# Mutations in a minibinder against an AsnC/Lrp ligand-binding domain

The target is an Actinomycetota protein containing the ligand-binding domain of AsnC/Lrp transcription regulators. Its site consists mainly of an exposed strand and a neighbouring helix.

Target sequence, possibly one domain of the protein: MLTAFVLISADVHSIPETAQAVADIDGVTEVYSCAGDVDVIAKIRVRDHDAIAEVVTNRINRLQGVTHTTTHIAFRSYASKETEAGFSVGE

Starting binder, 68 residues: SPEELEEVIILVNITGMTPKEIAKTMVTAFKENPGNEDLREFLETFKEKYAGEGTEAAFAEFEAIANQ

A model of the two together, with the target as the first chain:
């Protein structure tokens, strides 16, 4: 299984619709609306590179409102001992 | 304590790349991270599928590293 992140720029008036449409695509596991230069980030979990290319080229890039995408494949994850939101202080 | 190991994620930008460019970029990432099993598996699968699309030099380098 491969993990990829697609960074999506969208027309400002279409961001909620674009985010929802991206979330409905098979292989997209998480979608985040963002503040800043990137409007939406999609996390993709698929079998191989061909499946990433299918999702990006034939699904995400074809959505109305999507103006630009960049695609990054993620490799190797070492778990750190950091806790997520809600850090406990007092260690 | 030496457990300052952080989550290390290698992000490889493949936007708009041809198979030749992807192979070269991924072999470079593997050369810098030869113990990464996901990179190795990606390259093995990619080599099988995209042989003969200008990827020969990249896969020769991959094989040399992988056989060490």
């Amino acid at each position: 299984m491969l993990t990829a992140f697609v960074l999506i720029s969208a027309d400002v008036h279409s961001i909620p619709e674009t985010a929802q449409a991206v979330a409905d695509i098979d292989g997209v596991t998480e979608v985040y609306s963002c503040a800043g230069d990137v409007d939406v980030i999609a996390k993709i979990r698929v079998r191989d590179h061909d499946a990433i290319a299918e999702v990006v080229t034939n699904r995400i890039n074809r959505l109305q409102g999507v103006t630009h995408t960049t695609t990054h494949i993620a490799f190797r994850s070492y778990a750190s001992k950091e806790t997520e939101a809600g850090f406990s202080v007092g260690e | 304590s030496p457990e300052e190991l952080e989550e290390v994620i290698i992000l490889v930008n493949i936007t708009g790349m041809t198979p030749k460019e992807i192979a070269k970029t991924m072999v470079t990432a593997f050369k810098e991270n030869p113990g990464n099993e996901d990179l190795r598996e990606f390259l093995e699968t990619f080599k099988e599928k995209y042989a003969g699309e200008g990827t020969e030099a990249a896969f020769a380098e991959f094989e040399a590293i992988a056989n060490q």

The binder's first strand pairs with the target backbone around Thr71 to Phe75, while its helices face target His49, Asp50, Ile73 and Phe75. All structures and binding effects are computed, not measured, and may be mistaken. Each mutant is made from and compared with the reference, the best design so far.

(1) V8F+F42W enlarges binder Val8, which rests against target Tyr78, and binder Phe42, which sits among target Leu2, His49, Ile73 and Phe75. If both are introduced, the predicted verdict is severe impairment. No reliable complex emerges. Tryptophan may overfill its niche, but either mutation could be responsible.

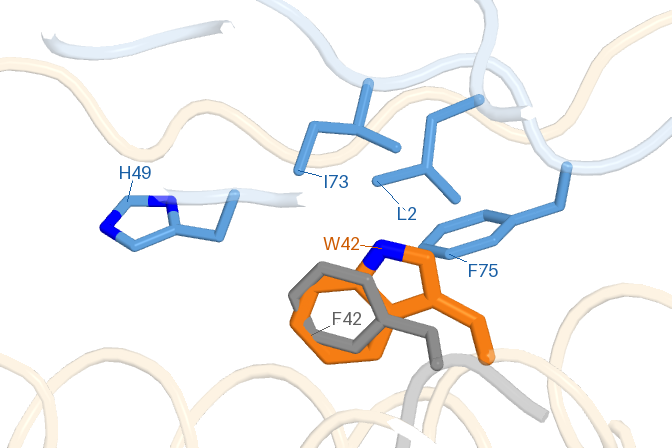
F42W, with the old side chain gray, the new one orange, and target Leu2, His49, Ile73 and Phe75 blue. Only one of the repeated predictions is pictured each time, with dashes for its possible hydrogen bonds; the discussion ignores those that don't recur across predictions.

(2) I14V shortens a binder loop residue that touches target Thr71 and Ile73 and pairs with the Thr71 backbone. Predicted binding under I14V is improved, and this mutant becomes the reference. Valine keeps those contacts, and binder Asp38 gains a salt bridge to target Arg76, perhaps through subtle reseating.

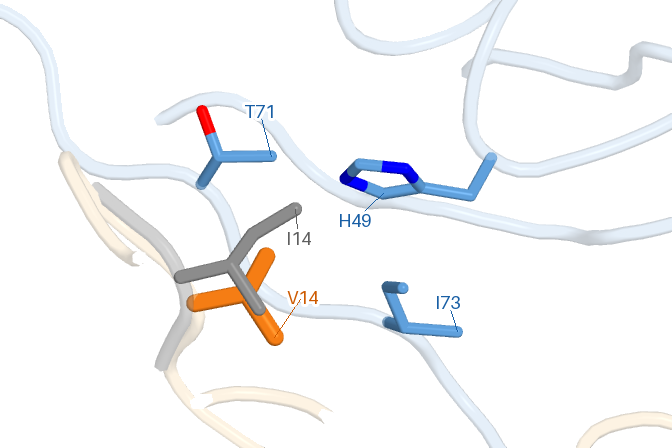
I14V beside target His49, Thr71 and Ile73.

(3) E4G removes a binder loop side chain that only grazes target Ala79, Ser80, Lys81 and Glu84. All told, the mutant is predicted to bind far more weakly. Glycine brushes target Ser80 and Glu82, and such marginal contacts do not explain the loss.

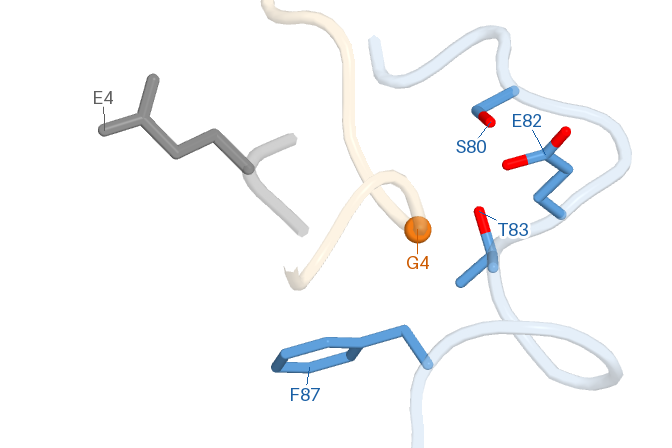
E4G near target Ser80, Glu82, Thr83 and Phe87, with the old binder laid onto the new pose.

(4) N13D+T15S alters binder Asn13, a strand residue against target His72, and binder Thr15, a loop residue that touches target Thr70 and hydrogen-bonds to the Thr71 backbone. With both introduced, computed affinity falls sharply, and the binder's placement becomes uncertain. The added charge or the lost methyl group may disturb this end of the pairing.

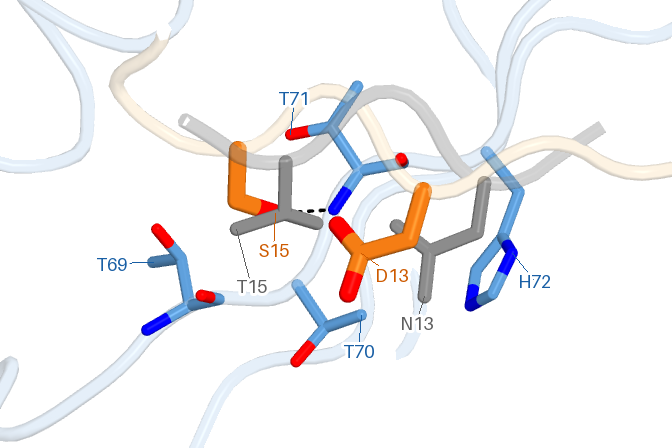
N13D+T15S alongside target Thr69, Thr70, Thr71 and His72.

(5) L5R+K49N replaces binder Leu5, a loop residue against target Tyr78, and binder Lys49, which forms salt bridges from the second helix to target Asp48 and Asp50. The predicted verdict is a large impairment, with no dependable bound arrangement. Losing both a hydrophobic contact and a complementary charge is a plausible cause.

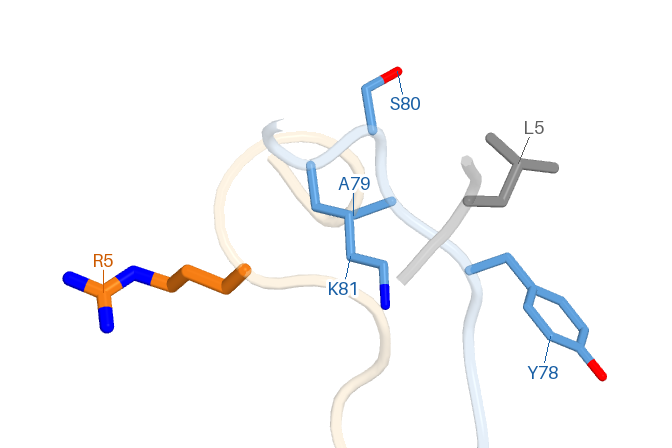
L5R laid onto the earlier pose, near target Tyr78, Ala79, Ser80 and Lys81.

(6) Y50H changes binder Tyr50, which hydrogen-bonds from the second helix to target Asp50. Modelled binding is essentially preserved, and the reference stays. Histidine makes the same bond, which probably explains the tolerance, although binder Asp38 loses its salt bridge to target Arg76.

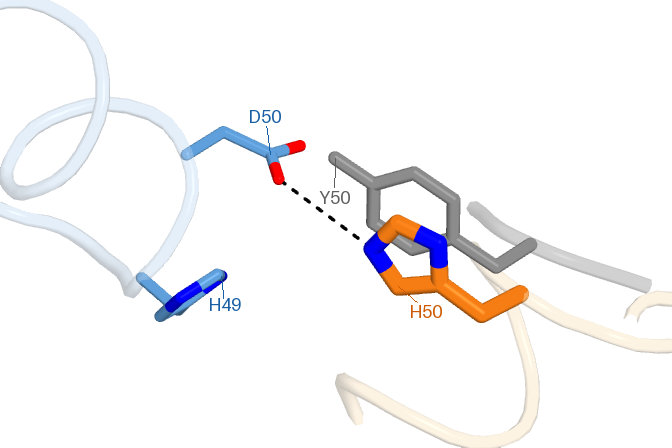
Y50H beside target His49 and Asp50.

(7) I10V trims binder Ile10, a strand residue paired with the backbone of target Phe75. Overall, the mutant is expected to bind much as before, and it is not retained. The hydrogen bond persists, consistent with both β-branched residues suiting a strand, while binder Asn36 loses its bond to target Arg76.

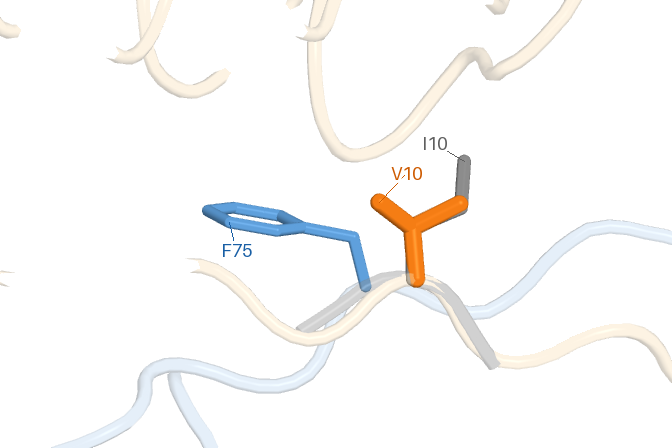
I10V beside target Phe75.

(8) L5K+I9R puts positive charges at binder Leu5, which contacts target Tyr78, and binder Ile9, which lies against target Ala74 and Arg76. With these introduced, predicted affinity drops steeply, and no trustworthy complex results. Both hydrophobic side chains are gone, and the new arginine may repel target Arg76.

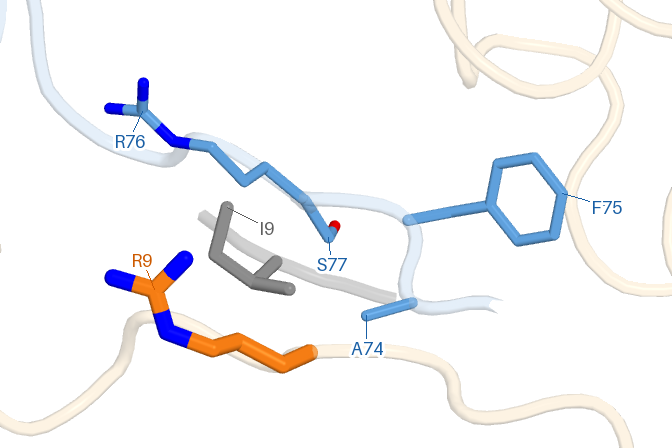
I9R alongside target Ala74, Phe75, Arg76 and Ser77.

(9) N36S+L39I changes binder Asn36, a loop residue hydrogen-bonded to the backbone of target Arg76, and binder Leu39, a second-helix residue against target Phe75. If both are introduced, the predicted verdict is improvement, giving a new reference. Serine keeps the bond and also touches target Ser77, and isoleucine stays on target Phe75, although binder Met26 leaves target Ile73. A closer loop fit may help, but neither mutation is isolated.

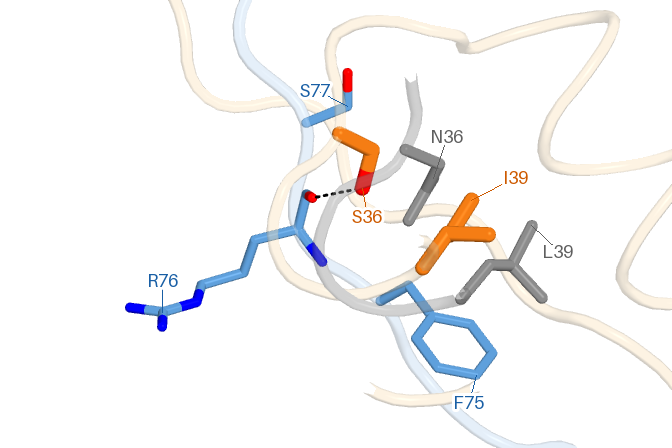
N36S+L39I beside target Phe75, Arg76 and Ser77.

(10) L11I moves the side-chain branch of binder Leu11, a strand residue against target His72 and Ala74. Predicted binding under L11I is greatly impaired, and the binder cannot be placed reliably. Because size and hydrophobicity hardly change, leucine's shape probably matters.

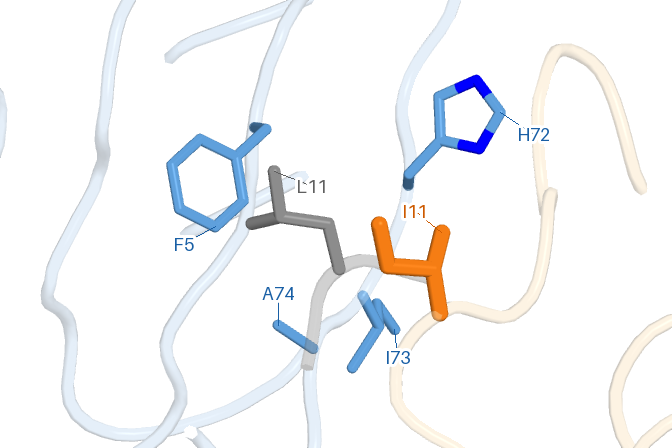
L11I among target Phe5, His72, Ile73 and Ala74.

(11) E6Y replaces binder Glu6, a strand residue that pairs with the backbone of target Ala79 and touches target Lys81. All told, the mutant is computed to bind much more weakly. Tyrosine keeps the backbone bond but leans on target Ala79 and Ser80 instead, suggesting that an acidic group near the lysine is useful.

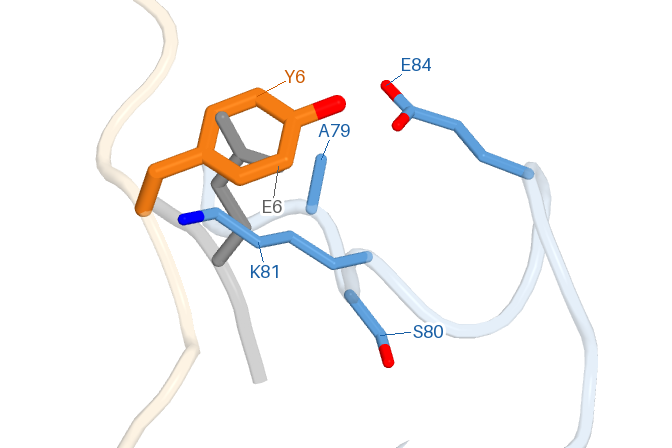
E6Y near target Ala79, Ser80, Lys81 and Glu84.

(12) I10V+I22S shrinks binder Ile10, which pairs with target Phe75 and now touches Ser77, and binder Ile22, a first-helix residue against target His49. With both introduced, modelled affinity falls heavily. Valine keeps the pairing but loses target Ser77, serine touches and hydrogen-bonds to target His49, and binder Lys49 loses its packing against target Asp50. Since I10V was tolerated earlier, lost hydrophobic bulk at position 22 is the likelier cause.

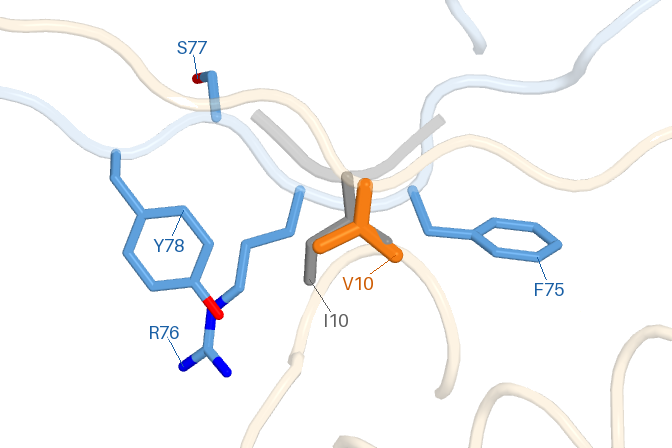
I10V alongside target Phe75, Arg76, Ser77 and Tyr78.

(13) E6Y+M26F places aromatic rings at binder Glu6, which contacts target Ala79 and Lys81, and binder Met26, which reaches target Phe75 from the first helix. The predicted verdict is severe impairment, without a credible complex. E6Y alone already gives a large loss, so the effect of M26F remains unclear.

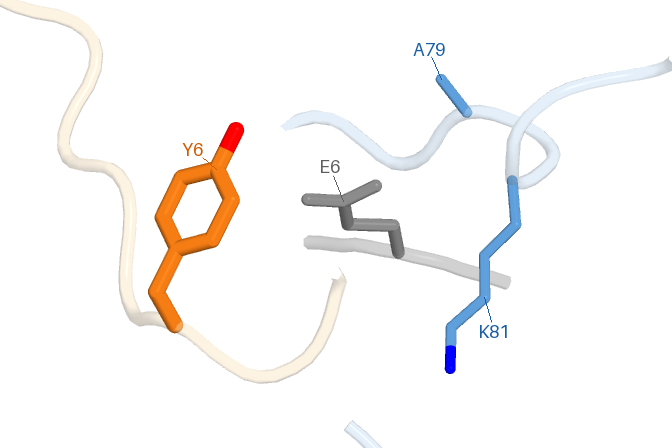
E6Y laid onto the earlier pose, near target Ala79 and Lys81.

(14) K49Q+Y50I replaces binder Lys49, salt-bridged to target Asp48 and Asp50, and binder Tyr50, hydrogen-bonded to that same Asp50. Expected binding is strongly impaired, and the bound geometry is unresolved. Removing both the charge and the hydroxyl probably leaves this acidic patch poorly partnered.

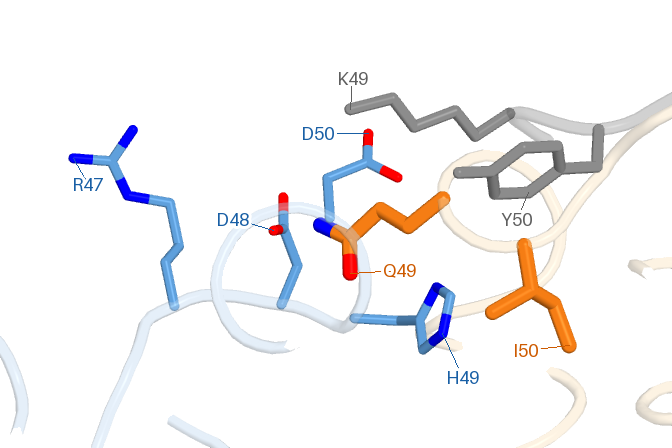
K49Q+Y50I laid onto the earlier pose, beside target Arg47, Asp48, His49 and Asp50.

(15) E4G+Y50H changes binder Glu4, now just brushing target Lys81, and binder Tyr50, hydrogen-bonded to target Asp50. Overall, the mutant is predicted to bind more strongly and becomes the reference. Histidine keeps the bond, and glycine grazes target Ser80. Binder Pro2 and Leu5 gain contacts with target Tyr78 and Ala79, respectively, and binder Asn33 gains a hydrogen bond to target Ser77. The binder's N-terminus may settle better, but neither mutation helped alone on an earlier reference, so the benefit appears to depend on context.

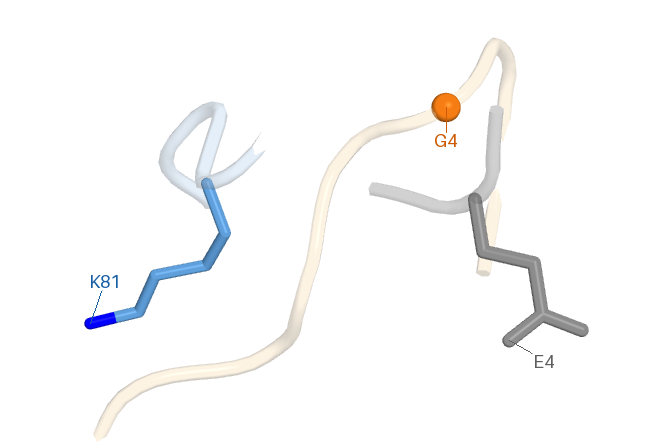
E4G near target Lys81.

(16) I10V+V14I exchanges the side chains of binder Ile10, beside target Phe75 and Ser77, and binder Val14, beside target Thr71 and Ile73. With both introduced, predicted affinity holds roughly steady, and the reference stays. Both backbone bonds persist, and binder Gly4 gains one with target Lys81. This may offset the contacts lost between binder residue 10 and target Ser77 and between binder Pro2 and target Tyr78.

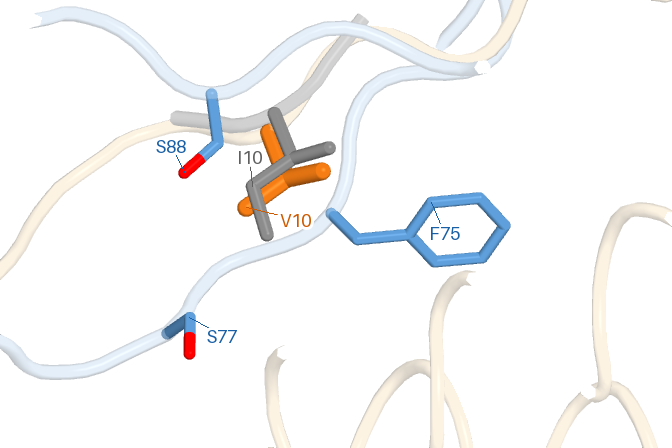
I10V near target Phe75, Ser77 and Ser88.

(17) T15H+N33T alters two hydrogen-bonding binder loop residues: Thr15, which engages target Thr70 and Thr71, and Asn33, which engages target Ser77. If both are introduced, the computed verdict is major impairment. No reliable placement is found. Either replacement may have an unsuitable reach for the original hydrogen bond.

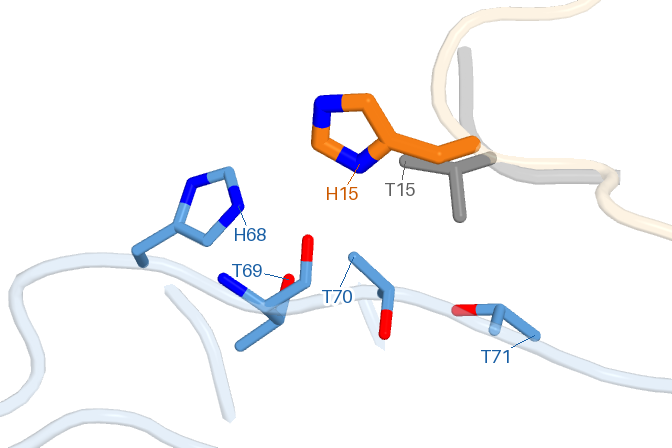
T15H laid onto the earlier pose, beside target His68, Thr69, Thr70 and Thr71.

(18) N33E+F46L changes binder Asn33, bonded to target Ser77, and binder Phe46, a second-helix residue against target His49. Predicted binding is greatly impaired. The binder shifts: glutamate bonds to target Tyr78, leucine scarcely reaches target His49, and binder Ile10 gains packing on target Phe75. Binder Pro2 and Leu5 leave target Tyr78, and Leu5 also leaves target Ala79. These losses probably outweigh the new contacts, although either mutation could cause them.

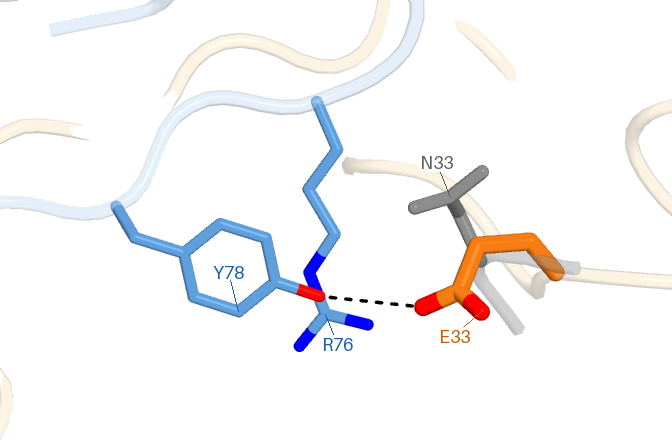
N33E near target Arg76 and Tyr78, with the old binder laid onto the new pose.

The best design is mutant 15, which carries E4G+I14V+N36S+L39I+Y50H and is predicted to bind far better than the starting binder.

Final sequence: SPEGLEEVIILVNVTGMTPKEIAKTMVTAFKENPGSEDIREFLETFKEKHAGEGTEAAFAEFEAIANQ

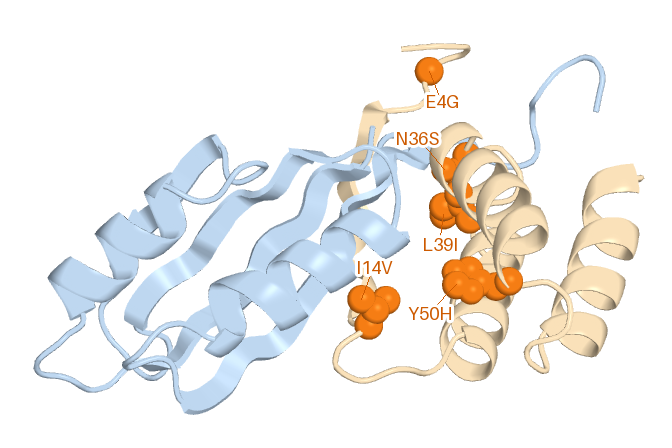
The final complex, with the target pale blue, the binder pale orange and side chains that differ from the start as orange spheres.

The predictions favor a binder whose residues 6, 8, 10, 12 and 14 pair with the target backbone from Ala79 back to Thr71. Hydrophobic side chains surround this pairing: binder Leu5 on target Tyr78, binder Leu11 on target Phe5 and Ala74, binder Met26, Ile39 and Phe42 around target Phe75, and binder Ile22, Phe42 and Phe46 around target His49. Binder positions 10 and 14 can accommodate valine or isoleucine.

At the polar edges, the favored design sets binder Glu6 near target Lys81, binder Asp38 against target Arg76, and binder Lys49 and a hydrogen-bonding residue 50 opposite target Asp48 and Asp50. Compact polar side chains at binder positions 15, 33 and 36 bond to the target strand. Glycine at binder position 4 is favored only in the final combination.

The predictions argue most directly against isoleucine at binder position 11 and tyrosine at position 6. Less certainly, because the evidence comes from paired mutations, they also disfavor enlarging or shrinking the side chains around target Phe75 and His49, putting charges in place of hydrophobic contacts, and removing the partners of the acidic patch.